# Reading the interface between a minibinder and a spore coat protein U domain

The binder covers an exposed beta strand and the neighbouring loops of its target, a Spore coat protein U domain-containing protein from Alphaproteobacteria. This surface offers backbone hydrogen-bonding groups, a hydrophobic patch and several arginines.

The target sequence is: MATLALAGTASAEFNQAPPGGSAELTIEITGEVEEICGITASSNSLSIDFGELSGTDAQITRGITFGLLCNAAGGARVEVSSANDGYLLRDGTETGPGNQIPYTFDLDKGPDEFSYALGTRPVSLETDRTFNIAGSEALREGRDVGAYIVVRGVKGPDFQGAPTTTVYAGAYYDIVTVSLSAQ

The 90-residue binder starts as: MDEVQKLILKLSKESGLGEIEKVVVKSLSGDLYKLIAFVPDKDDEEAISKIKKFIKKYGDLILEAVEEQEPDEIVYSIIFDKEKLLKKLQ

Co-folded model of the target and the binder:
């Protein structure tokens, strides 16, 4: 085999196939995908209005829908907290008898259309809640989740009704914060 | 219990989850099944490990797995697609 030395600048060389062999070129192809994790909602602040809380129902349920999306391979951590420790608090007051209405929070009680429900049962937000969601195609594509707030009914003018809780007249509120981070 | 619920429970038992409190629920559409497993001691690392191994072992049949950290326990929610499970039975 005659040696053919390729003389050139720093950018080129001739890779001659040996007799009966082949010449090879290796092409490295690289790229990256940005980590994208977040919550999709119609607003950065959503509102649930229960209206009149007193009546005959033992509990009142309202729901909202928002989306979770995360392309992290470790999935996502969702943390849920309550400003008033799991109570609707009478405006302008501190916690205490007559000024608070307990409620529970549920991310997984939707109908079948919420197939990727988080959690398994209504829980009190007296303690912050953590949901660790494994990475999946559904999470990478983004999924709607239902959030359901179940408020204990307040005794109304029908004293023969199911609710036994009484509270002072007034406006009641809480603020729930849902945060999502990559794992 | 229907046959898919029985299958999910059988797979869980074969994976060592027999002693773990659990239930399988069916979606309203009938297309999805959720295995809910309860770990009443947050320091029970053996139970947690068994559940995580189960999730990994059957990952191609699982649409979503969620670990909920509650004050006194850990709850796992594992969602299966009915059609994927039935294909595995063939």
């Amino acid at each position: 085999m005659a040696t053919l030395a390729l003389a050139g600048t720093a950018s080129a060389e001739f890779n001659q196939a040996p007799p009966g062999g082949s010449a090879e070129l290796t092409i490295e192809i690289t790229g990256e995908v940005e980590e994208i994790c977040g919550i999709t909602a119609s607003s950065n602040s959503l509102s649930i209005d229960f209206g009149e809380l007193s009546g005959t129902d033992a509990q009142i349920t309202r729901g909202i829908t928002f989306g979770l999306l995360c392309n992290a391979a470790g999935g996502a951590r969702v943390e849920v907290s309550s400003a008033n420790d799991g109570y609707l608090l009478r405006d302008g007051t501190e916690t205490g008898p007559g000024n608070q209405i307990p409620y529970t929070f549920d991310l997984d009680k939707g109908p079948d259309e919420f197939s990727y429900a988080l959690g398994t049962r209504p829980v009190s937000l007296e303690t912050d809640r953590t949901f660790n969601i494994a990475g999946s195609e559904a999470l990478r594509e983004g999924r709607d989740v239902g959030a359901y707030i179940v408020v204990r009914g307040v005794k109304g003018p029908d004293f023969q009704g199911a609710p036994t809780t009484t509270v002072y007249a007034g406006a009641y509120y809480d603020i729930v914060t849902v945060s999502l981070s990559a794992q | 219990m229907d046959e898919v619920q029985k299958l999910i429970l059988k797979l869980s038992k074969e994976s060592g989850l027999g002693e773990i409190e659990k239930v399988v629920v069916k979606s309203l559409s009938g297309d999805l099944y959720k295995l809910i497993a309860f770990v009443p001691d947050k320091d029970d690392e053996e139970a947690i490990s068994k559940i995580k191994k189960f999730i990994k072992k059957y990952g191609d049949l699982i649409l979503e797995a969620v670990e909920e950290q509650e004050p006194d326990e850990i709850v796992y929610s594992i969602i299966f697609d009915k059609e994927k499970l039935l294909k595995k039975l063939q």

Every structure and binding outcome here comes from computation, not from experimental measurement. Each candidate is made from, and compared with, the best design so far, called the parent sequence. R77 and all residues numbered above 90 belong to the target; the others belong to the binder.

## The sheet and its adjoining loop

What follows from I79->V, which shortens a binder strand residue resting against target Y116?

The modelled interaction gets stronger, and the swap is carried forward. V79 only grazes target F114, so its contacts do not explain the gain.

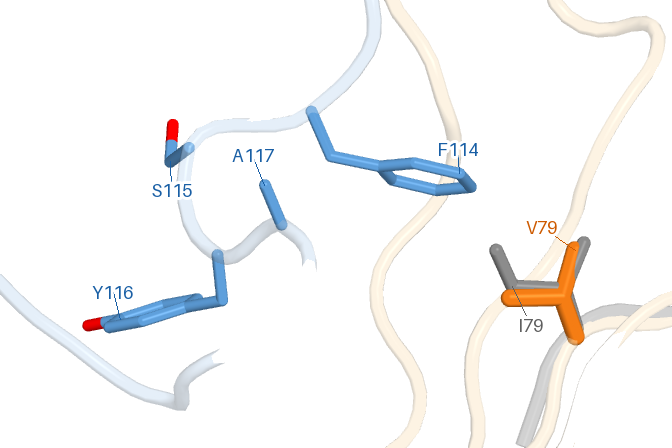
I79->V is shown near target F114, S115, Y116 and A117, with the old side chain gray, the new one orange and target residues blue. Each close-up shows one of several predicted models, with close polar atoms joined by dashes; the description keeps to bonds found in a majority of the models.

How do L28->S, Y33->M, E68->Q and E73->D fare together? L28 brushes target D112 and E113, and Y33 brushes F114. E68 hydrogen-bonds to the T120 backbone and lies against F131, while loop residue E73 forms a salt bridge with R121.

The modelled interaction becomes much weaker, with no reliable placement of the binder. Removing E68's charge or shortening E73's reach may matter near the target's arginines, but neither swap is tested alone.

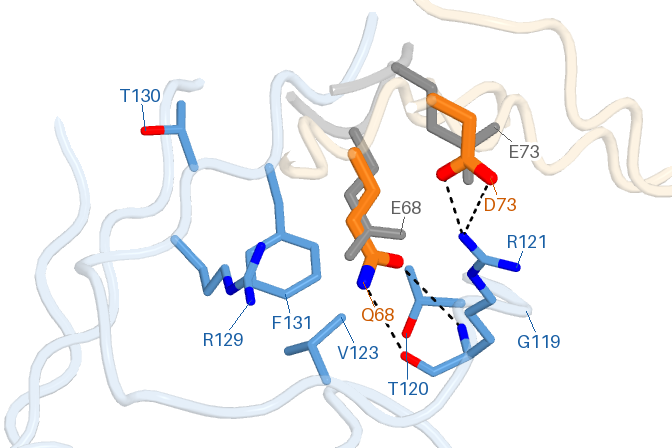
E68->Q and E73->D appear with target residues including T120, R121 and F131.

What about S27->F, E68->Q, E70->K and P71->W? On the strands, S27 touches target F114 and E68 meets T120 and F131. In the loop, E70 pairs with R121 and P71 rests on R129.

This candidate has a far weaker modelled interaction, and its position is uncertain. Lysine at 70 would bring positive charge toward an arginine, one plausible cause among several.

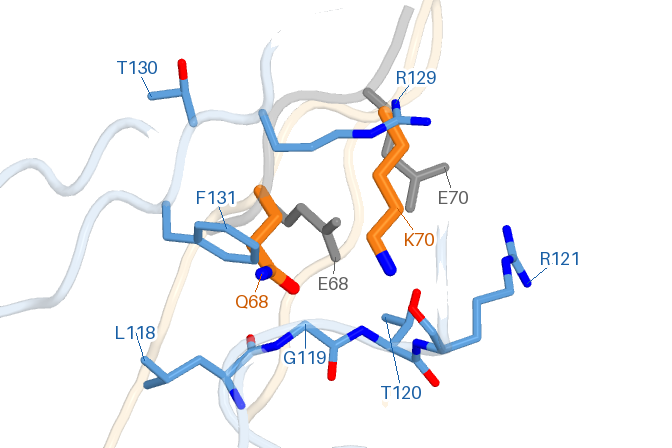
E68->Q and E70->K are overlaid on the parent's pose near target T120, R121, R129 and F131.

What does P71->Q do alone, replacing the loop proline that lies against target R129?

It greatly weakens the modelled interaction, leaving no dependable pose. Proline restricts backbone motion, so it may hold this loop in a shape that suits the target.

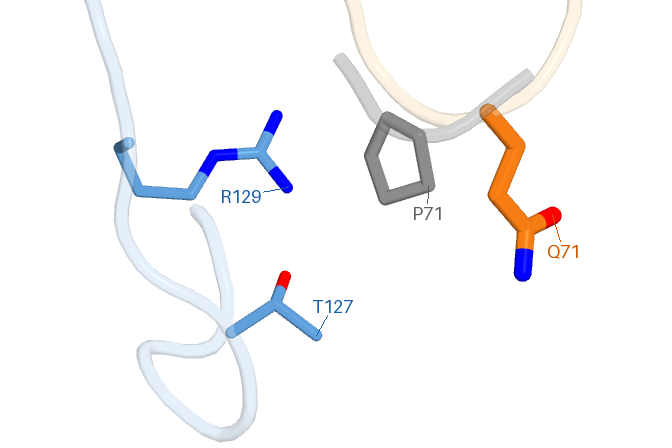
P71->Q is shown beside target T127 and R129.

## The pairing strand and its neighbours

Suppose a candidate combines L32->I, K34->I, E68->R and Q69->Y. L32 and K34 touch target F114, and K34 also hydrogen-bonds to the Y116 backbone. On the strand that pairs with the target, E68 meets T120 and F131, while Q69 lies against T130 and bonds to it backbone to backbone. What happens?

The modelled interaction weakens sharply, and the binder cannot be placed with confidence. Reversing the charge at 68 could contribute, though the swaps' effects are entangled.

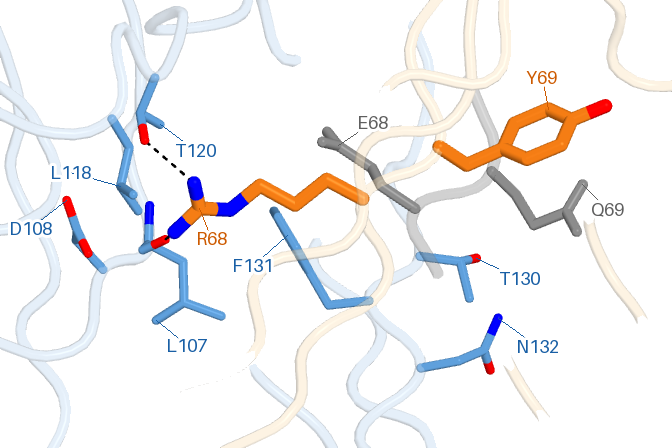
E68->R and Q69->Y appear with target residues including T120, T130, F131 and N132.

How does Q69->Y behave by itself, at the position paired with target T130?

Again the modelled interaction is much weaker, without a trustworthy pose, so this swap alone could account for the previous result. The bulky ring probably fits poorly where the strands meet.

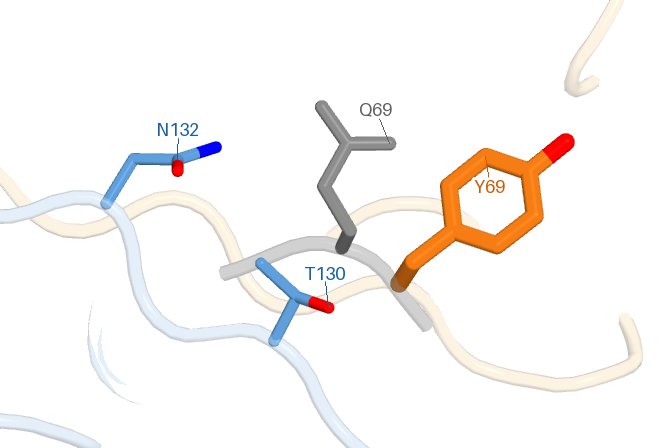
Q69->Y is shown with target T130 and N132.

At the other end of that strand, L63 lightly touches target S136 and A138. What comes of L63->A?

The modelled interaction gets weaker, and the parent sequence stays. A63 keeps only a glancing contact with S136, suggesting that alanine is too small to fill this edge of the interface.

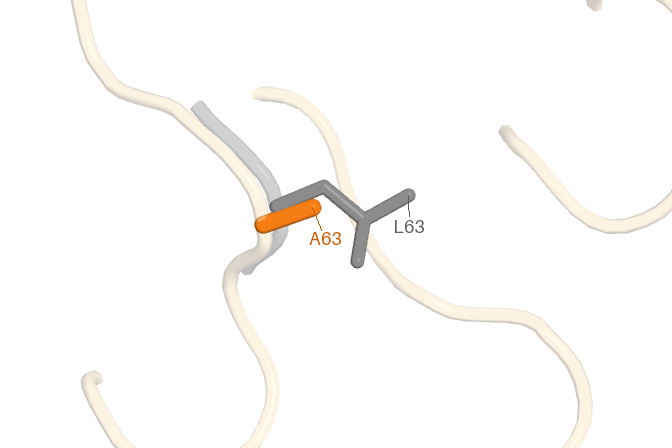
L63->A is shown with no target residue close enough to draw.

What is the effect of I62->Y, L63->V, Q69->E and V75->I? Loop residue I62 has no consistent target contact, L63 brushes S136 and A138, Q69 pairs with T130, and V75, on the next strand, rests on T120.

The modelled interaction strengthens, and all four swaps enter the parent sequence. E69 keeps the T130 contacts and adds a salt bridge to target R77 and a hydrogen bond to N132. Y62 grazes A134, V63 grazes Y116, S136 and A138, and I75 stays on T120, while S27 leaves F114. The new charge pair is an attractive explanation, but this candidate does not isolate it.

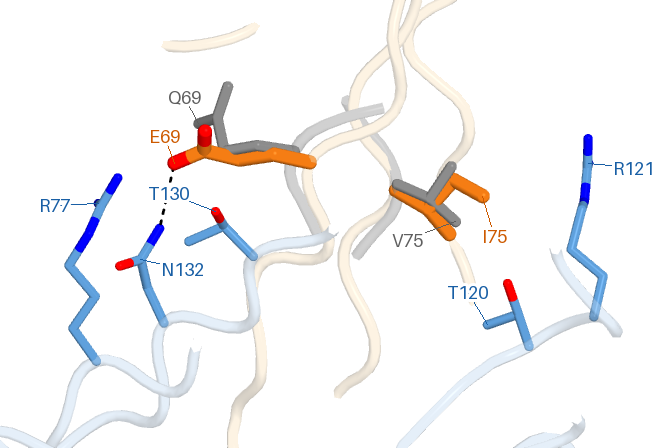
Q69->E and V75->I appear with target R77, T120, R121, T130 and N132.

## The face against the target's loop

Binder K34 now hydrogen-bonds to the backbone of target A117, and I75 sits against T120. Where do K34->Y and I75->S lead?

They lead to a much weaker modelled interaction and a shifted binder. Y34 has no lasting contact, and S75 just reaches G119. V23 gains contact with target L118 and S27 with D112, but L32 and E64 leave Y116, and I36 leaves T120. Losing both lysine's amine and isoleucine's nonpolar bulk may loosen the hold on this loop.

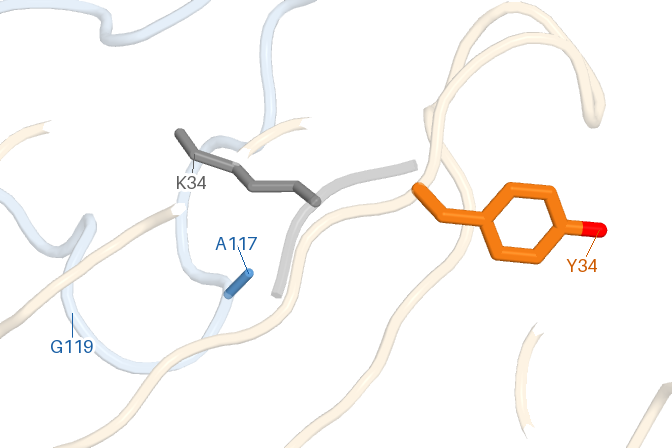
K34->Y is shown near target A117 and G119.

## Along the paired strands

What if E67->S, E68->V, E69->L and E70->Y replace a run of glutamates? E67 hydrogen-bonds with target N132, including through the backbone. E68 bonds to T120 and touches G119 and F131, E69 engages R77, T130 and N132, and E70 now forms a salt bridge with R129.

The modelled interaction is far weaker, and no convincing arrangement emerges. The likely cost is the combined loss of side-chain hydrogen bonds and negative charge facing the arginines.

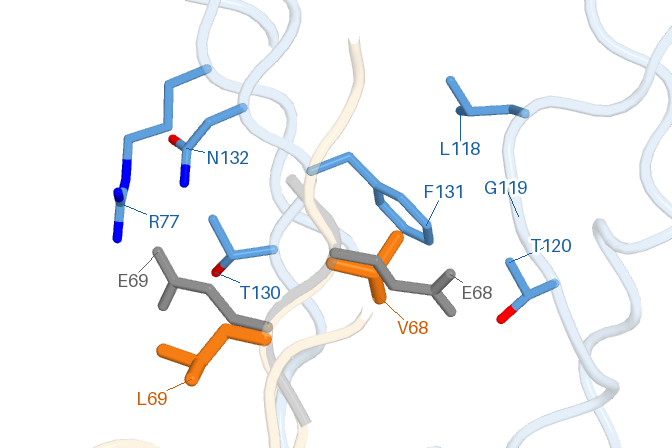
E68->V and E69->L are overlaid on the parent's pose near target R77, T120, T130, F131 and N132.

A65 shares a backbone hydrogen bond with target A134, and P71 lies against T127 and R129. How does a candidate with A65->I and P71->N compare?

Its modelled interaction is much weaker and its pose unresolved. Losing proline may be enough, as P71->Q suggests, so the effect of a larger residue at 65 remains unknown.

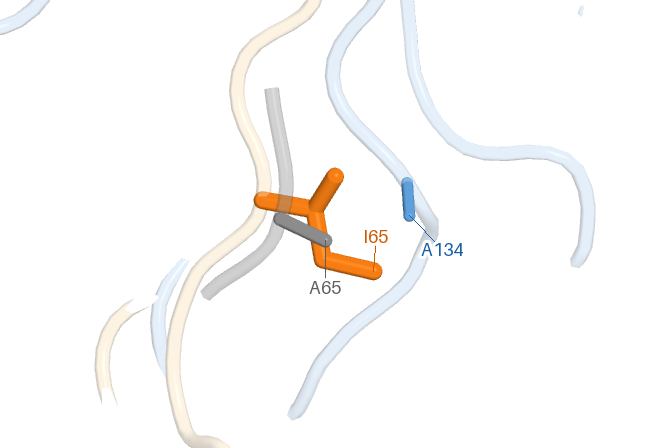
A65->I is overlaid on the parent's pose beside target A134.

What results from L32->S, F38->W, E64->I and E67->D? L32 and E64 touch target Y116, E64 also forms a salt bridge with R143, F38 skims R121, and E67 bonds to N132.

A large weakening of the modelled interaction results, with the binder in a different pose. S32 loses regular contact, W38 lies against R121, I64 bonds to the A134 backbone, and D67 pairs with R129 and touches F131. These partners suggest that the strand has slipped out of register, a reminder that new contacts need not mean improvement.

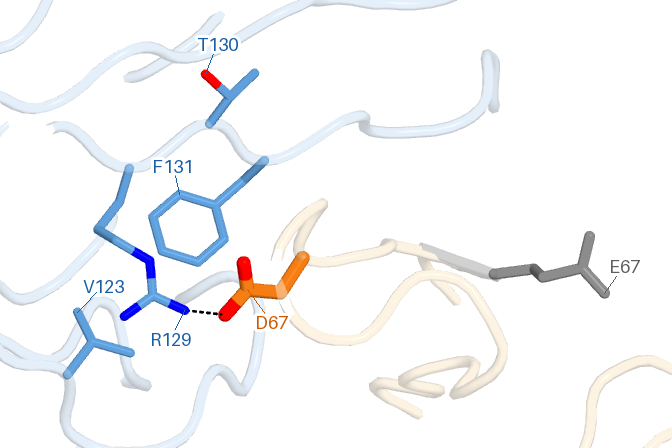
E67->D appears near target V123, R129, T130 and F131, with the parent overlaid on the candidate's pose.

E69 contacts target R77, T130 and N132, while P71 meets T127 and R129. What do E69->Q and P71->Y do?

Together they make the modelled interaction far weaker, with no reliable docking. Glutamine at 69 supports a pose in earlier designs, which points toward the proline swap, perhaps compounded by the lost charge.

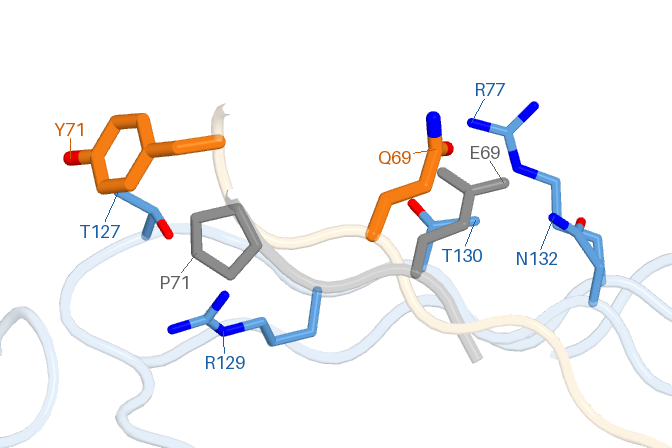
E69->Q and P71->Y are shown with target R77, T127, R129, T130 and N132.

Consider A65->V, E68->L, E69->Y and P71->L. A65 pairs with target A134, E68 meets G119, T120 and F131, E69 engages R77, T130 and N132, and P71 touches T127 and R129. Which way does this candidate go?

The modelled interaction drops steeply, and the binder's placement is uncertain. Tyrosine at 69 and a replacement of P71 are each damaging alone in earlier candidates, so either may contribute here.

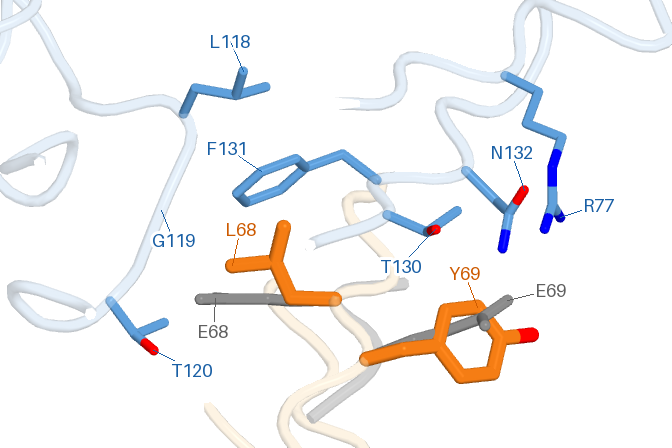
E68->L and E69->Y are overlaid on the parent's pose near target R77, T120, T130, F131 and N132.

## The wider sheet and its surroundings

Neither binder loop residue E19 nor strand residue I74 consistently touches the target. What follows from E19->D and I74->V?

The modelled interaction gets stronger, and both swaps are kept. Neither new residue makes steady contact, although E64 now also rests against target I133. A subtle adjustment of the fold is possible, but the contacts give no direct explanation.

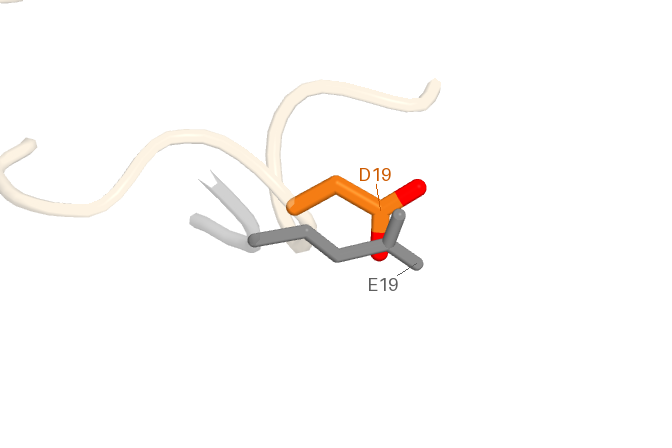
E19->D is shown with no target residue near enough to draw.

How do the strand swaps V25->K, V63->L, E69->Q and I75->V fare? V25 has no regular target partner, V63 rests on Y116, E69 engages R77, T130 and N132, and I75 lies against T120 and R121.

They leave the modelled interaction much weaker. Q69 keeps only T130, V75 keeps only T120, and L63 brushes S136 and A138. K25, S27 and K34 settle against F114, while L32 and E64 leave Y116 and E64 also leaves I133. Contact with F114 apparently cannot make up for these losses.

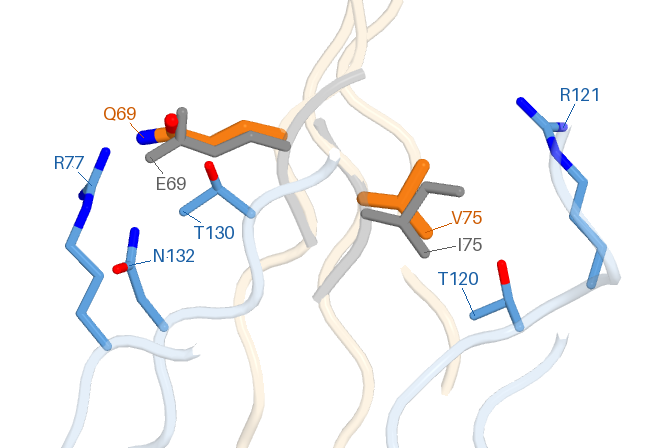
E69->Q and I75->V appear with target R77, T120, R121, T130 and N132.

What if Y62->I accompanies V63->L, E69->Q and I75->V instead? Y62 skims target A134 and G135, while V63 meets Y116, E69 meets R77, T130 and N132, and I75 meets T120 and R121.

The modelled interaction weakens. I62 has no stable contact, L63 brushes S136 and A138, Q69 retains only T130, and V75 only T120. S27, L32 and K34 gain F114, but L32 and E64 lose Y116, and K34 loses its bond to A117. These swaps undo a set adopted earlier, supporting that set's value as a group.

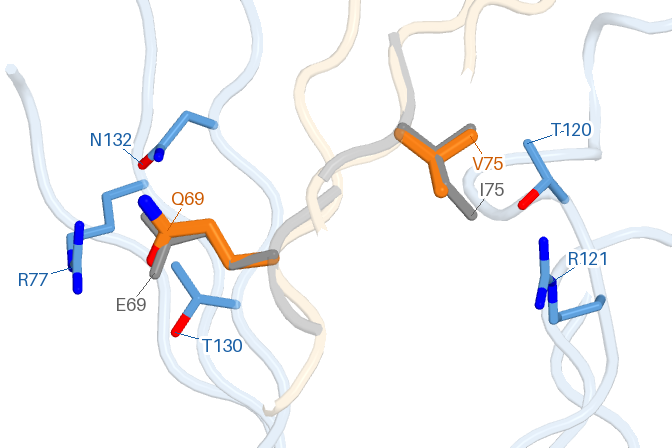
E69->Q and I75->V are shown among target R77, T120, R121, T130 and N132.

What happens with S29->F, K34->F, V66->L and P71->L? S29 and K34 hydrogen-bond to the backbones of target E113 and A117, respectively. V66 nestles among L118, F131 and I133, and P71 lightly touches T127 and R129.

The modelled interaction becomes far weaker, with no credible pose. Phenylalanine side chains cannot supply those hydrogen bonds, and the proline is lost too, so several causes are plausible.

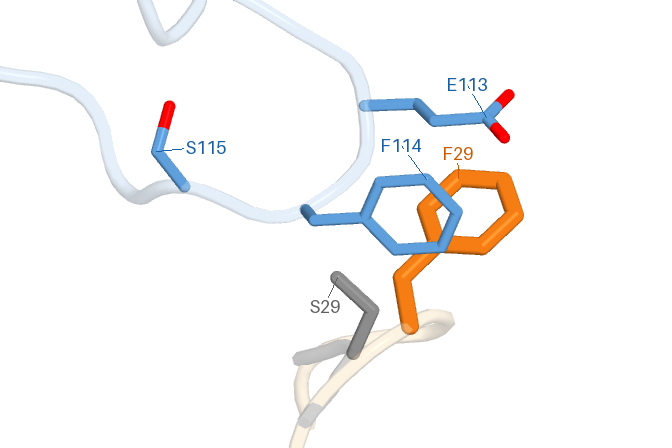
S29->F is overlaid on the parent's pose near target E113, F114 and S115.

## The whole interface

The best design overall carries E19->D, I62->Y, L63->V, Q69->E, I74->V, V75->I and I79->V. Its modelled interaction is much stronger than the starting design's, and its interface is predicted with confidence.

Its sequence is: MDEVQKLILKLSKESGLGDIEKVVVKSLSGDLYKLIAFVPDKDDEEAISKIKKFIKKYGDLYVEAVEEEEPDEVIYSIVFDKEKLLKKLQ

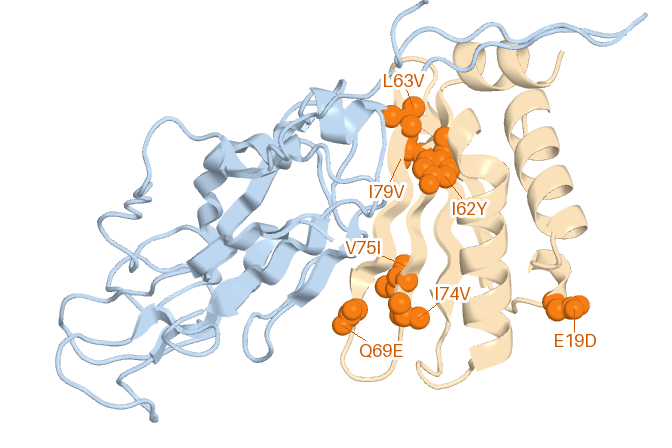
The final complex shows the target in pale blue and the binder in pale orange, with side chains that differ from the start as orange spheres.

The predictions favor a binder strand whose backbone at A65, E67 and E69 pairs with target A134, N132 and T130. Around it they favor acidic side chains: E64 faces target R143, E69 faces R77, E70 faces R129 and E73 faces R121, while E68 hydrogen-bonds to T120.

They also favor aliphatic side chains across the sheet. V66 sits among target L118, F131 and I133; L32, V63 and V79 meet Y116; and I36 and I75 cover T120. The hydrogen-bond donors S29 and K34 reach the target loop's backbone. Many of these preferences rest on modelled contacts and grouped swaps, so their individual weights are uncertain.

The clearest things to avoid, according to the single-swap predictions, are tyrosine at 69, alanine at 63 and glutamine in place of P71, and every other candidate lacking that proline also fares badly. Grouped swaps further argue against stripping negative charge from the pairing strand and its loop, or trading contact with target Y116 for F114.